Engineer: The target is a toxin from Pseudomonadota, possibly a single domain of it: MPANSLTSYWLTPAAQNDLEDIWLYTAERWSAAQADRYTDILEDTLERLLFMPEMARERREFDPPVRIHPSAEHLIIYRAVDSHLAILRILGAGQDWQAILRAADQ

The starting nanobody, numbered sequentially along its chain, is: QVQLQESGGGLVQAGGSLRLSCTTSGFVSSRGVESWFRQAPGEEREFVGAIYSSSGITDYADSVKGRFTISRDNAKNTFYLQMNSLKTEDTAVYYCAKQAFERDGYRVEAKWYWGQGTQVTVSS

A model of the two together, with the target as the first chain:
Amino acid sequence: MPANSLTSYWLTPAAQNDLEDIWLYTAERWSAAQADRYTDILEDTLERLLFMPEMARERREFDPPVRIHPSAEHLIIYRAVDSHLAILRILGAGQDWQAILRAADQ
Amino acid sequence: QVQLQESGGGLVQAGGSLRLSCTTSGFVSSRGVESWFRQAPGEEREFVGAIYSSSGITDYADSVKGRFTISRDNAKNTFYLQMNSLKTEDTAVYYCAKQAFERDGYRVEAKWYWGQGTQVTVSS
């Protein structure tokens, strides 16, 4: 049996805040129903990444290295740790995400 | 009682086509990743392609991209692998699989369920 898939993903506290902020922004701008639909798209991406975590290349310019994959208007920042996928951040594609990630690196 | 059952395997000549089916039953939710893997003798099982239930997005291994297509029919609880332009290198046992998800807040656990496999043999 191929053992290439991971058993779970988990959002770090920072990523939890990111997702909540995205939901709130979307709900205020459009509707709660649209916010649910948008976060469903993000969650579909998380499930896809759990299935194939190596879809995105490892970015060794960060320490520890991370992987970055787009989902709609956001980027999913993640790492595989043992058999789990850690979702580190969910950042707007237009944000200065490199600066944000470097600040967390300190 | 979760079950996956493949059908449609067989012998086909190179350049030909074949459609595999995977009928699913016993899943609580339709959400998940429905996929095909294959294993040639002496090789590790390799990913062929997947379809994501909510979005309908598909992903494929480079070796089959453009030749194979995954689709699903929710009314029949069945997903398919359409294999075109078959090559002898496609000879393998093909397995359908589903990764189902259980949410606990911000943590999501995945479980894999597998069919028994169906032989596809591509002759030259």

Analyst: All structures and binding effects here are computed, and would need confirming by experiment.

Engineer: What happens with binder arginine 107 to glutamate? The arginine rests against target Trp10.

Analyst: Predicted binding is essentially unchanged, so the starting design remains the baseline. Glu107 still meets Trp10 and adds packing and a hydrogen bond with target Ser8. Either charge seems acceptable here.

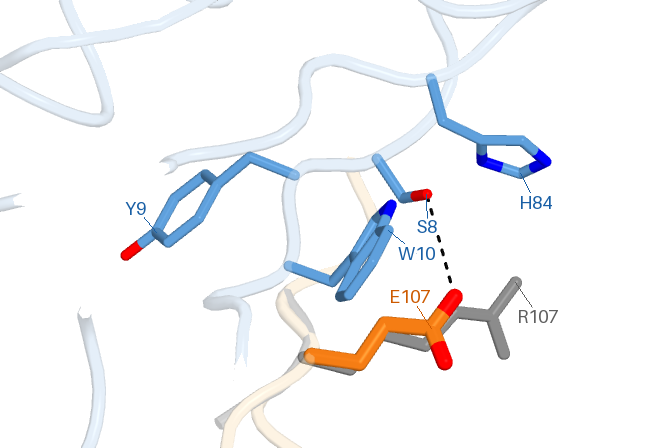
Arginine 107 to glutamate near target Ser8 and Trp10, with the old side chain gray, the new one orange and target residues blue. Here and below, any dashes link polar atoms that lie close in one sampled model; a bond that most other predictions lack is treated as absent in the text.

Engineer: And isoleucine 57 to aspartate, where the binder leans on target Arg48?

Analyst: It scores about level with the baseline and is not kept. Asp57 forms a salt bridge with Arg48, which may only compensate for the lost packing.

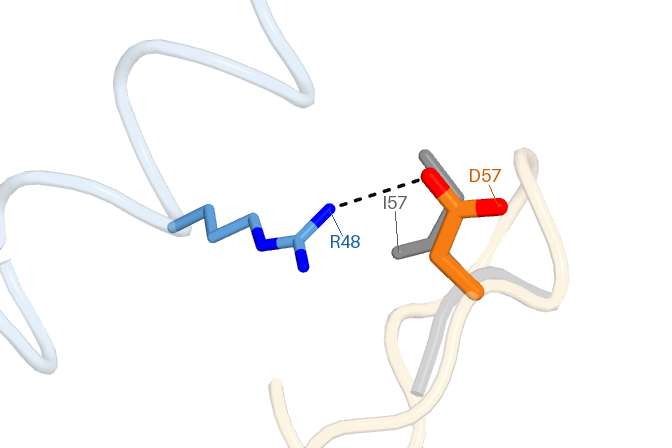
Isoleucine 57 to aspartate beside target Arg48.

Engineer: What about serine 54 to arginine with phenylalanine 101 to tryptophan? The serine hydrogen-bonds to target Asp44, and the phenylalanine contacts target Glu47 and Leu50.

Analyst: The pair is expected to help and becomes the baseline. Arg54 forms salt bridges with target Asp40 and Asp44, while Trp101 keeps only Glu47. Binder Gln99 now meets target Phe51, and binder Arg103 pairs with Glu47. Positive charge plausibly suits this acidic helix, but neither substitution can be credited alone.

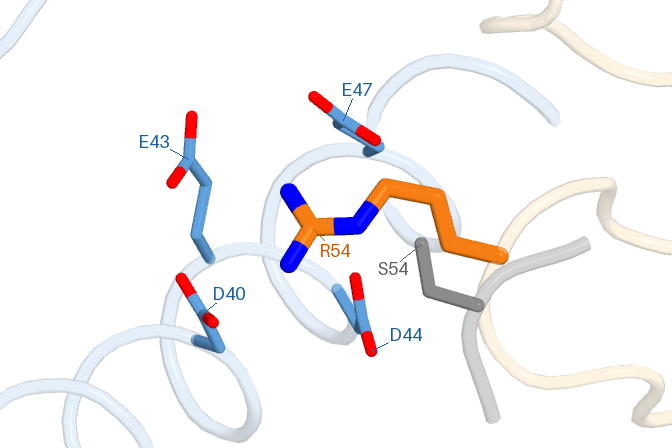
Serine 54 to arginine near target Asp40 and Asp44.

Engineer: How does glutamine 99 to arginine fare, given that contact with target Phe51?

Analyst: It scores far below the baseline, which stays. No reliable bound arrangement emerges, so I can only infer that a longer, charged side chain fits poorly beside that ring.

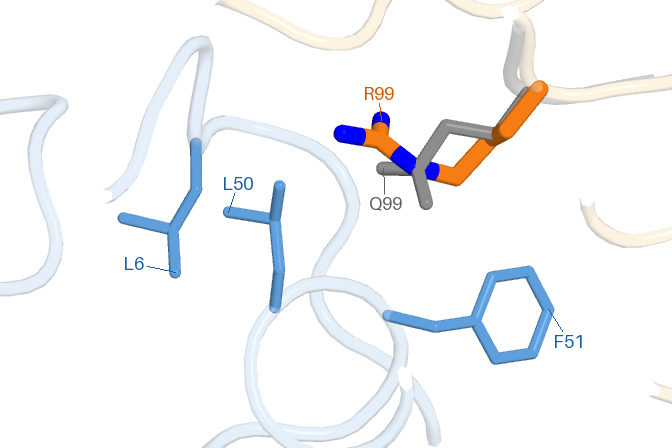
Glutamine 99 to arginine, overlaid on the earlier pose, near target Leu6, Leu50 and Phe51.

Engineer: Take tryptophan 101 to phenylalanine with tryptophan 112 to aspartate. The first touches target Glu47, the second target Asn4 and Phe51.

Analyst: Predicted binding is about the same, so neither is adopted. Phe101 reaches target Glu47 and Leu50, while Asp112 has no stable partner. Binder Ser55 gains a hydrogen bond to target Asp44, but binder Arg54 and Arg103 lose their respective bridges to Asp44 and Glu47. Gains and losses may cancel.

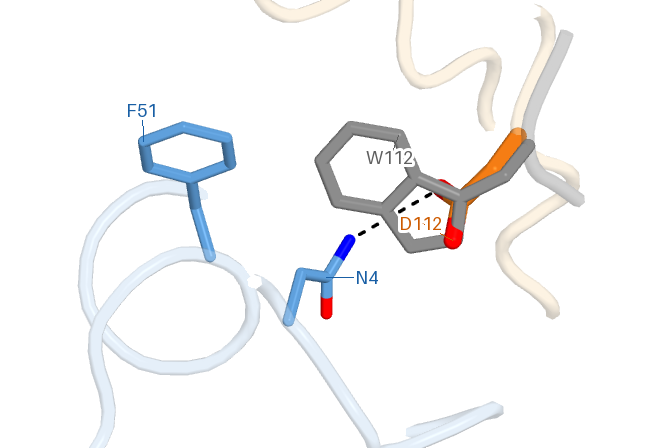
Tryptophan 112 to aspartate near target Asn4 and Phe51.

Engineer: What of arginine 31 to glycine with arginine 103 to tryptophan? Both arginines pair with target Glu47, and Arg103 also engages target Glu43 and Tyr9.

Analyst: The calculation strongly disfavors this design, and it is dropped. Its placement is uncertain. Removing two positive charges facing an acidic helix is a likely cause, though their shares cannot be separated.

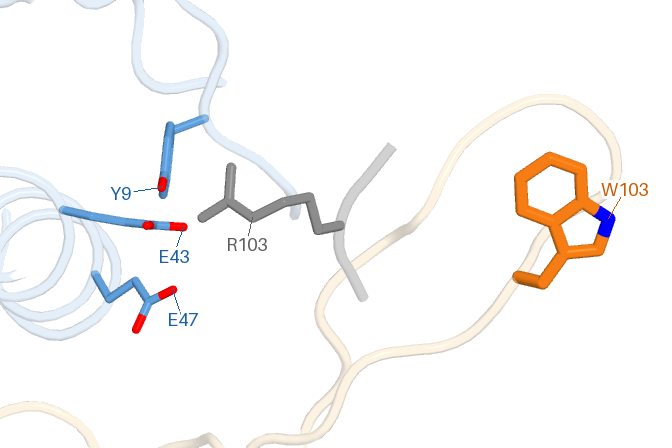
Arginine 103 to tryptophan, overlaid on the earlier pose, near target Tyr9, Glu43 and Glu47.

Engineer: And tyrosine 106 to threonine? The tyrosine makes a backbone hydrogen bond with target Leu11, lies against Leu11 and target Gln16, and hydrogen-bonds to target Glu20.

Analyst: Predicted binding is greatly reduced, so tyrosine stays. There is no dependable model of the complex, but threonine is probably too short to replace the ring's packing or reach Glu20.

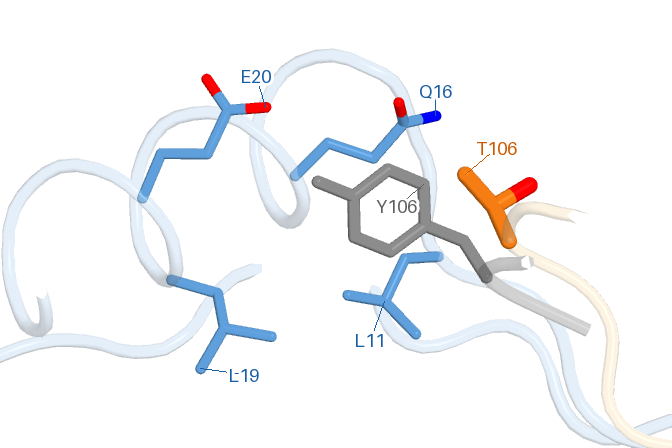
Tyrosine 106 to threonine near target Leu11, Gln16 and Glu20.

Engineer: Suppose tryptophan 101 to tyrosine accompanies tyrosine 106 to proline, changing the residues on target Glu47 and on target Leu11, Gln16 and Glu20.

Analyst: That is expected to hurt badly and is not kept. Tyr101 contacts target Glu47 and Leu50. Pro106 retains the backbone bond and Gln16 contact but loses the Leu11 packing and Glu20 bond. Those losses may matter, although binder Gln99 and Arg103 also lose contacts.

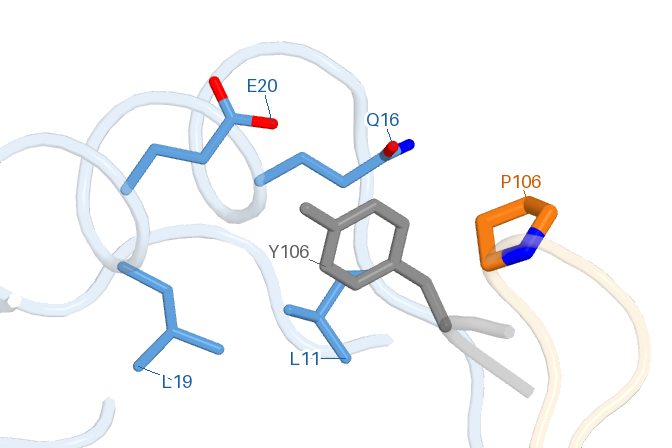
Tyrosine 106 to proline near target Leu11, Gln16 and Glu20.

Engineer: How about tryptophan 101 to lysine with arginine 107 to tyrosine? They currently lie against target Glu47 and Trp10, respectively.

Analyst: This design scores far below the baseline and is set aside. It cannot be placed reliably, so contacts explain neither the drop nor which substitution causes it.

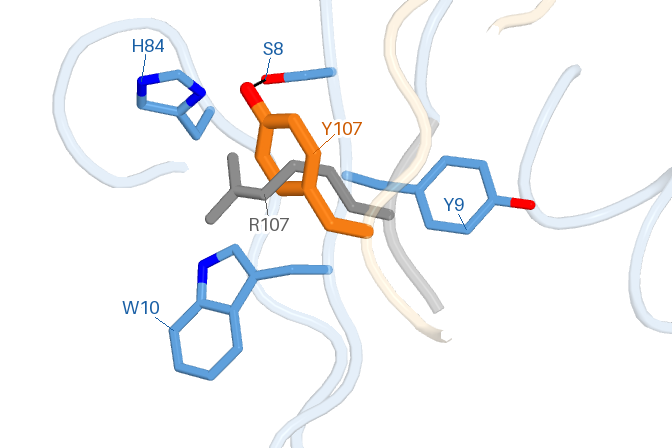
Arginine 107 to tyrosine near target Ser8 and Trp10.

Engineer: Consider valine 33 to leucine with arginine 103 to leucine. The valine touches target Phe51, and the arginine bonds with target Tyr9, Glu43 and Glu47.

Analyst: Predicted binding falls sharply, and the baseline holds. No trustworthy pose results. Leucine cannot make the arginine's salt bridges, though crowding at binder position 33 could also contribute.

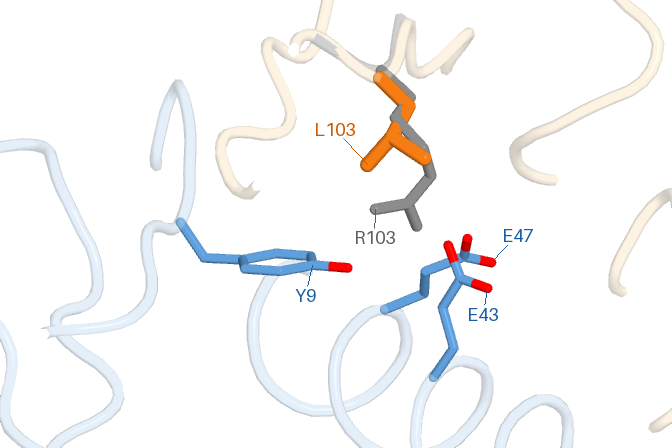
Arginine 103 to leucine near target Tyr9, Glu43 and Glu47.

Engineer: What does tyrosine 106 to arginine do at the site formed by target Leu11, Gln16 and Glu20?

Analyst: It is heavily disfavored by the calculation and discarded. The binder's position is unresolved. Arginine could in principle pair with Glu20, so length and opposite charge apparently do not replace a hydroxyl-bearing ring.

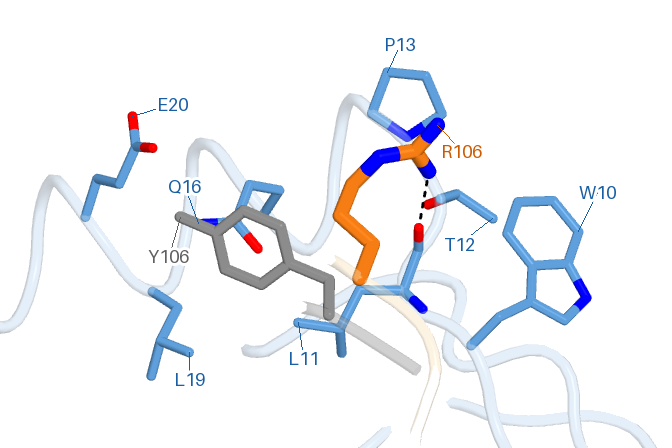
Tyrosine 106 to arginine near target Leu11, Gln16 and Glu20.

Engineer: And tyrosine 106 to glutamate at that same site, with alanine 110 to valine? The alanine's backbone bonds to that of target Thr7.

Analyst: Together they are expected to hurt greatly, so neither stays. No clear pose emerges. Glutamate may repel target Glu20, and valine's bulk may disturb the backbone pairing.

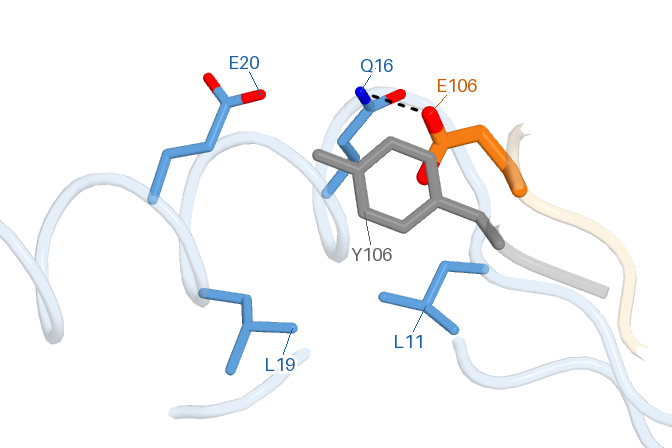
Tyrosine 106 to glutamate near target Leu11, Gln16 and Glu20.

Engineer: What about serine 35 to aspartate with aspartate 59 to isoleucine? The serine touches target Phe51, and Asp59 forms a salt bridge with target Arg48.

Analyst: Predicted binding is much reduced, leaving the baseline in place. Asp35 only grazes Phe51, while Ile59 trades the bridge for contact with target Phe51 and Met52. Binder Phe47, Gln99 and Arg103 also lose contacts. The missing bridge or a charge beside Phe51 could be responsible.

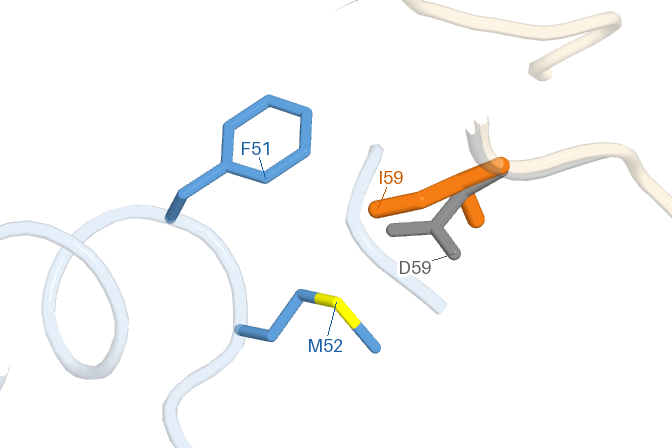
Aspartate 59 to isoleucine near target Phe51 and Met52, with the old binder overlaid on the new pose.

Engineer: Take tryptophan 101 to phenylalanine with tyrosine 106 to glycine. The old residues meet target Glu47 and the site around target Leu11.

Analyst: The pair scores far below the baseline and is dropped. Phe101 contacts target Glu47 and Leu50, but Gly106 merely brushes target Tyr9, Trp10 and Leu11. Binder Arg54 and Arg103 lose their respective bridges to target Asp44 and Glu43. Given the single substitutions at 106, losing tyrosine is the likelier cause.

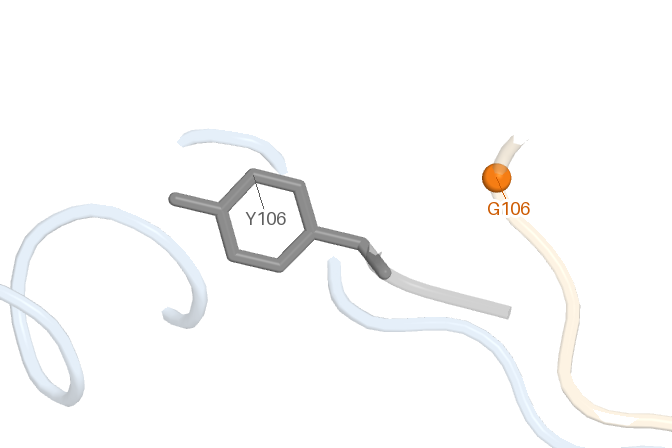
Tyrosine 106 to glycine, with the old binder overlaid on the new pose and no target residue close enough to draw.

Engineer: How does tyrosine 52 to phenylalanine fare? That ring sits against target Arg48 and Phe51.

Analyst: It is expected to hurt and is not adopted. Phe52 keeps both contacts, but binder Asp59 loses its bridge to Arg48, and target Glu47 pairs with binder Arg54 in place of Arg103. The hydroxyl may help organize these charged neighbors.

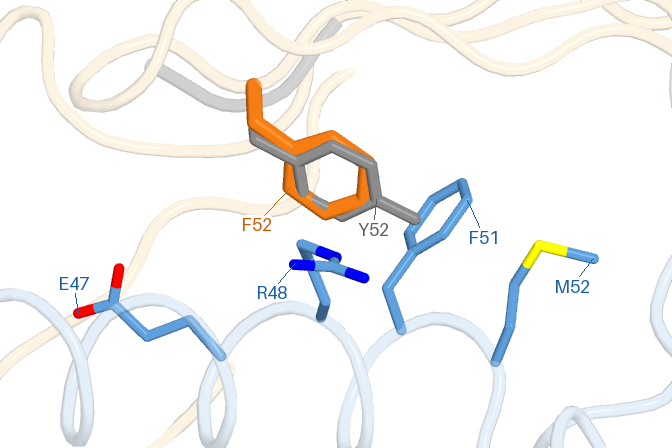
Tyrosine 52 to phenylalanine near target Arg48 and Phe51.

Engineer: And serine 55 to valine, where the binder hardly reaches target Asp44?

Analyst: The calculation disfavors it, so serine stays. Val55 presses against Asp44, and binder Arg31 gains packing on target Glu47. Despite the added contact, covering a carboxylate with a nonpolar group probably costs favorable interactions with water.

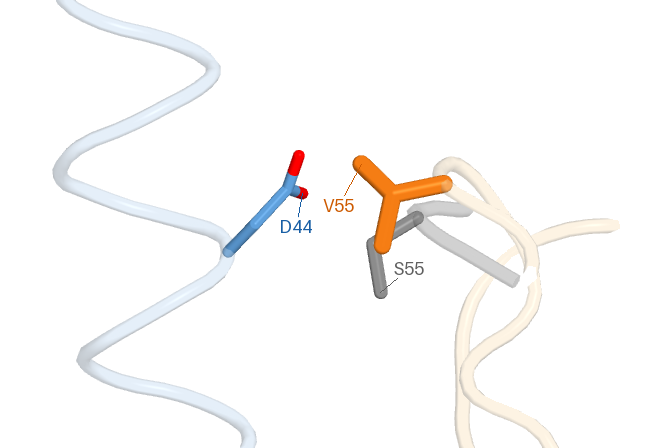
Serine 55 to valine beside target Asp44.

Engineer: What about tryptophan 112 to aspartate alone? The tryptophan lies against target Asn4 and Phe51.

Analyst: Predicted binding is improved, and this becomes the baseline. Asp112 only skims target Met1, and binder Ser35 loses Phe51. However, binder Arg31 gains a bridge to target Asp44 and binder Phe37 meets Met1, so removing the bulky ring may let the binder settle differently. The earlier design combining Asp112 with Phe101 shows no gain, suggesting that tryptophan is preferable at 101 in this setting.

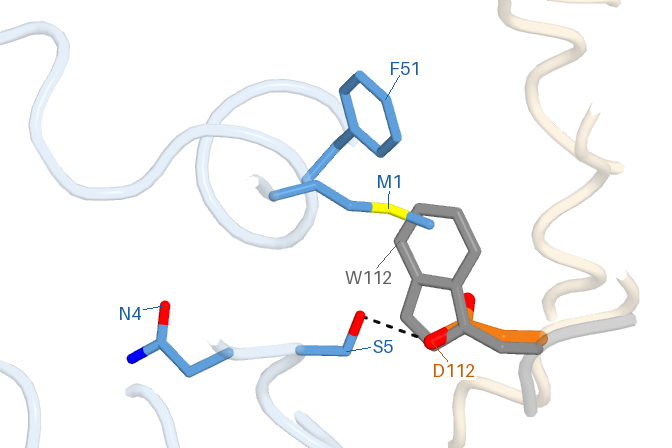
Tryptophan 112 to aspartate near target Met1, Asn4 and Phe51.

Engineer: Which design is best overall?

Analyst: The one carrying serine 54 to arginine, phenylalanine 101 to tryptophan and tryptophan 112 to aspartate: QVQLQESGGGLVQAGGSLRLSCTTSGFVSSRGVESWFRQAPGEEREFVGAIYSRSGITDYADSVKGRFTISRDNAKNTFYLQMNSLKTEDTAVYYCAKQAWERDGYRVEAKDYWGQGTQVTVSS

It scores far above the start, with moderate confidence in its predicted interface.

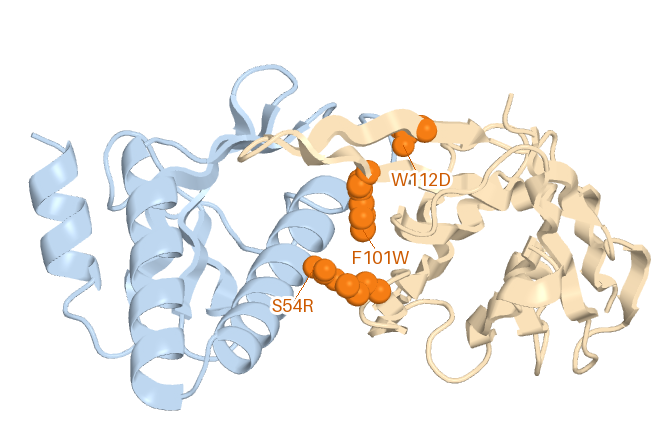
The final complex, with the target pale blue, the binder pale orange and side chains that differ from the start as orange spheres.

Engineer: What does this target want from a binder?

Analyst: The predictions favor arginines at binder positions 31, 54 and 103, facing the target's acidic Asp40, Asp44, Glu43 and Glu47, although that evidence comes from paired substitutions. They strongly favor tyrosine at binder 106, whose ring and hydroxyl appear to suit target Leu11, Gln16 and Glu20. Binder Tyr106, Val108 and Ala110 also pair through their backbones with target Leu11, Tyr9 and Thr7.

Around target Phe51, the favored design places the binder's nonpolar or aromatic Val33, Phe47, Ala50 and Tyr52, while binder Asp59 balances target Arg48. It has tryptophan at binder 101 and the smaller aspartate at 112.

The predictions argue against replacing binder Tyr106, removing the hydroxyl of binder Tyr52, or putting arginine at binder 99 or valine at 55. An added contact alone does not reliably improve predicted binding.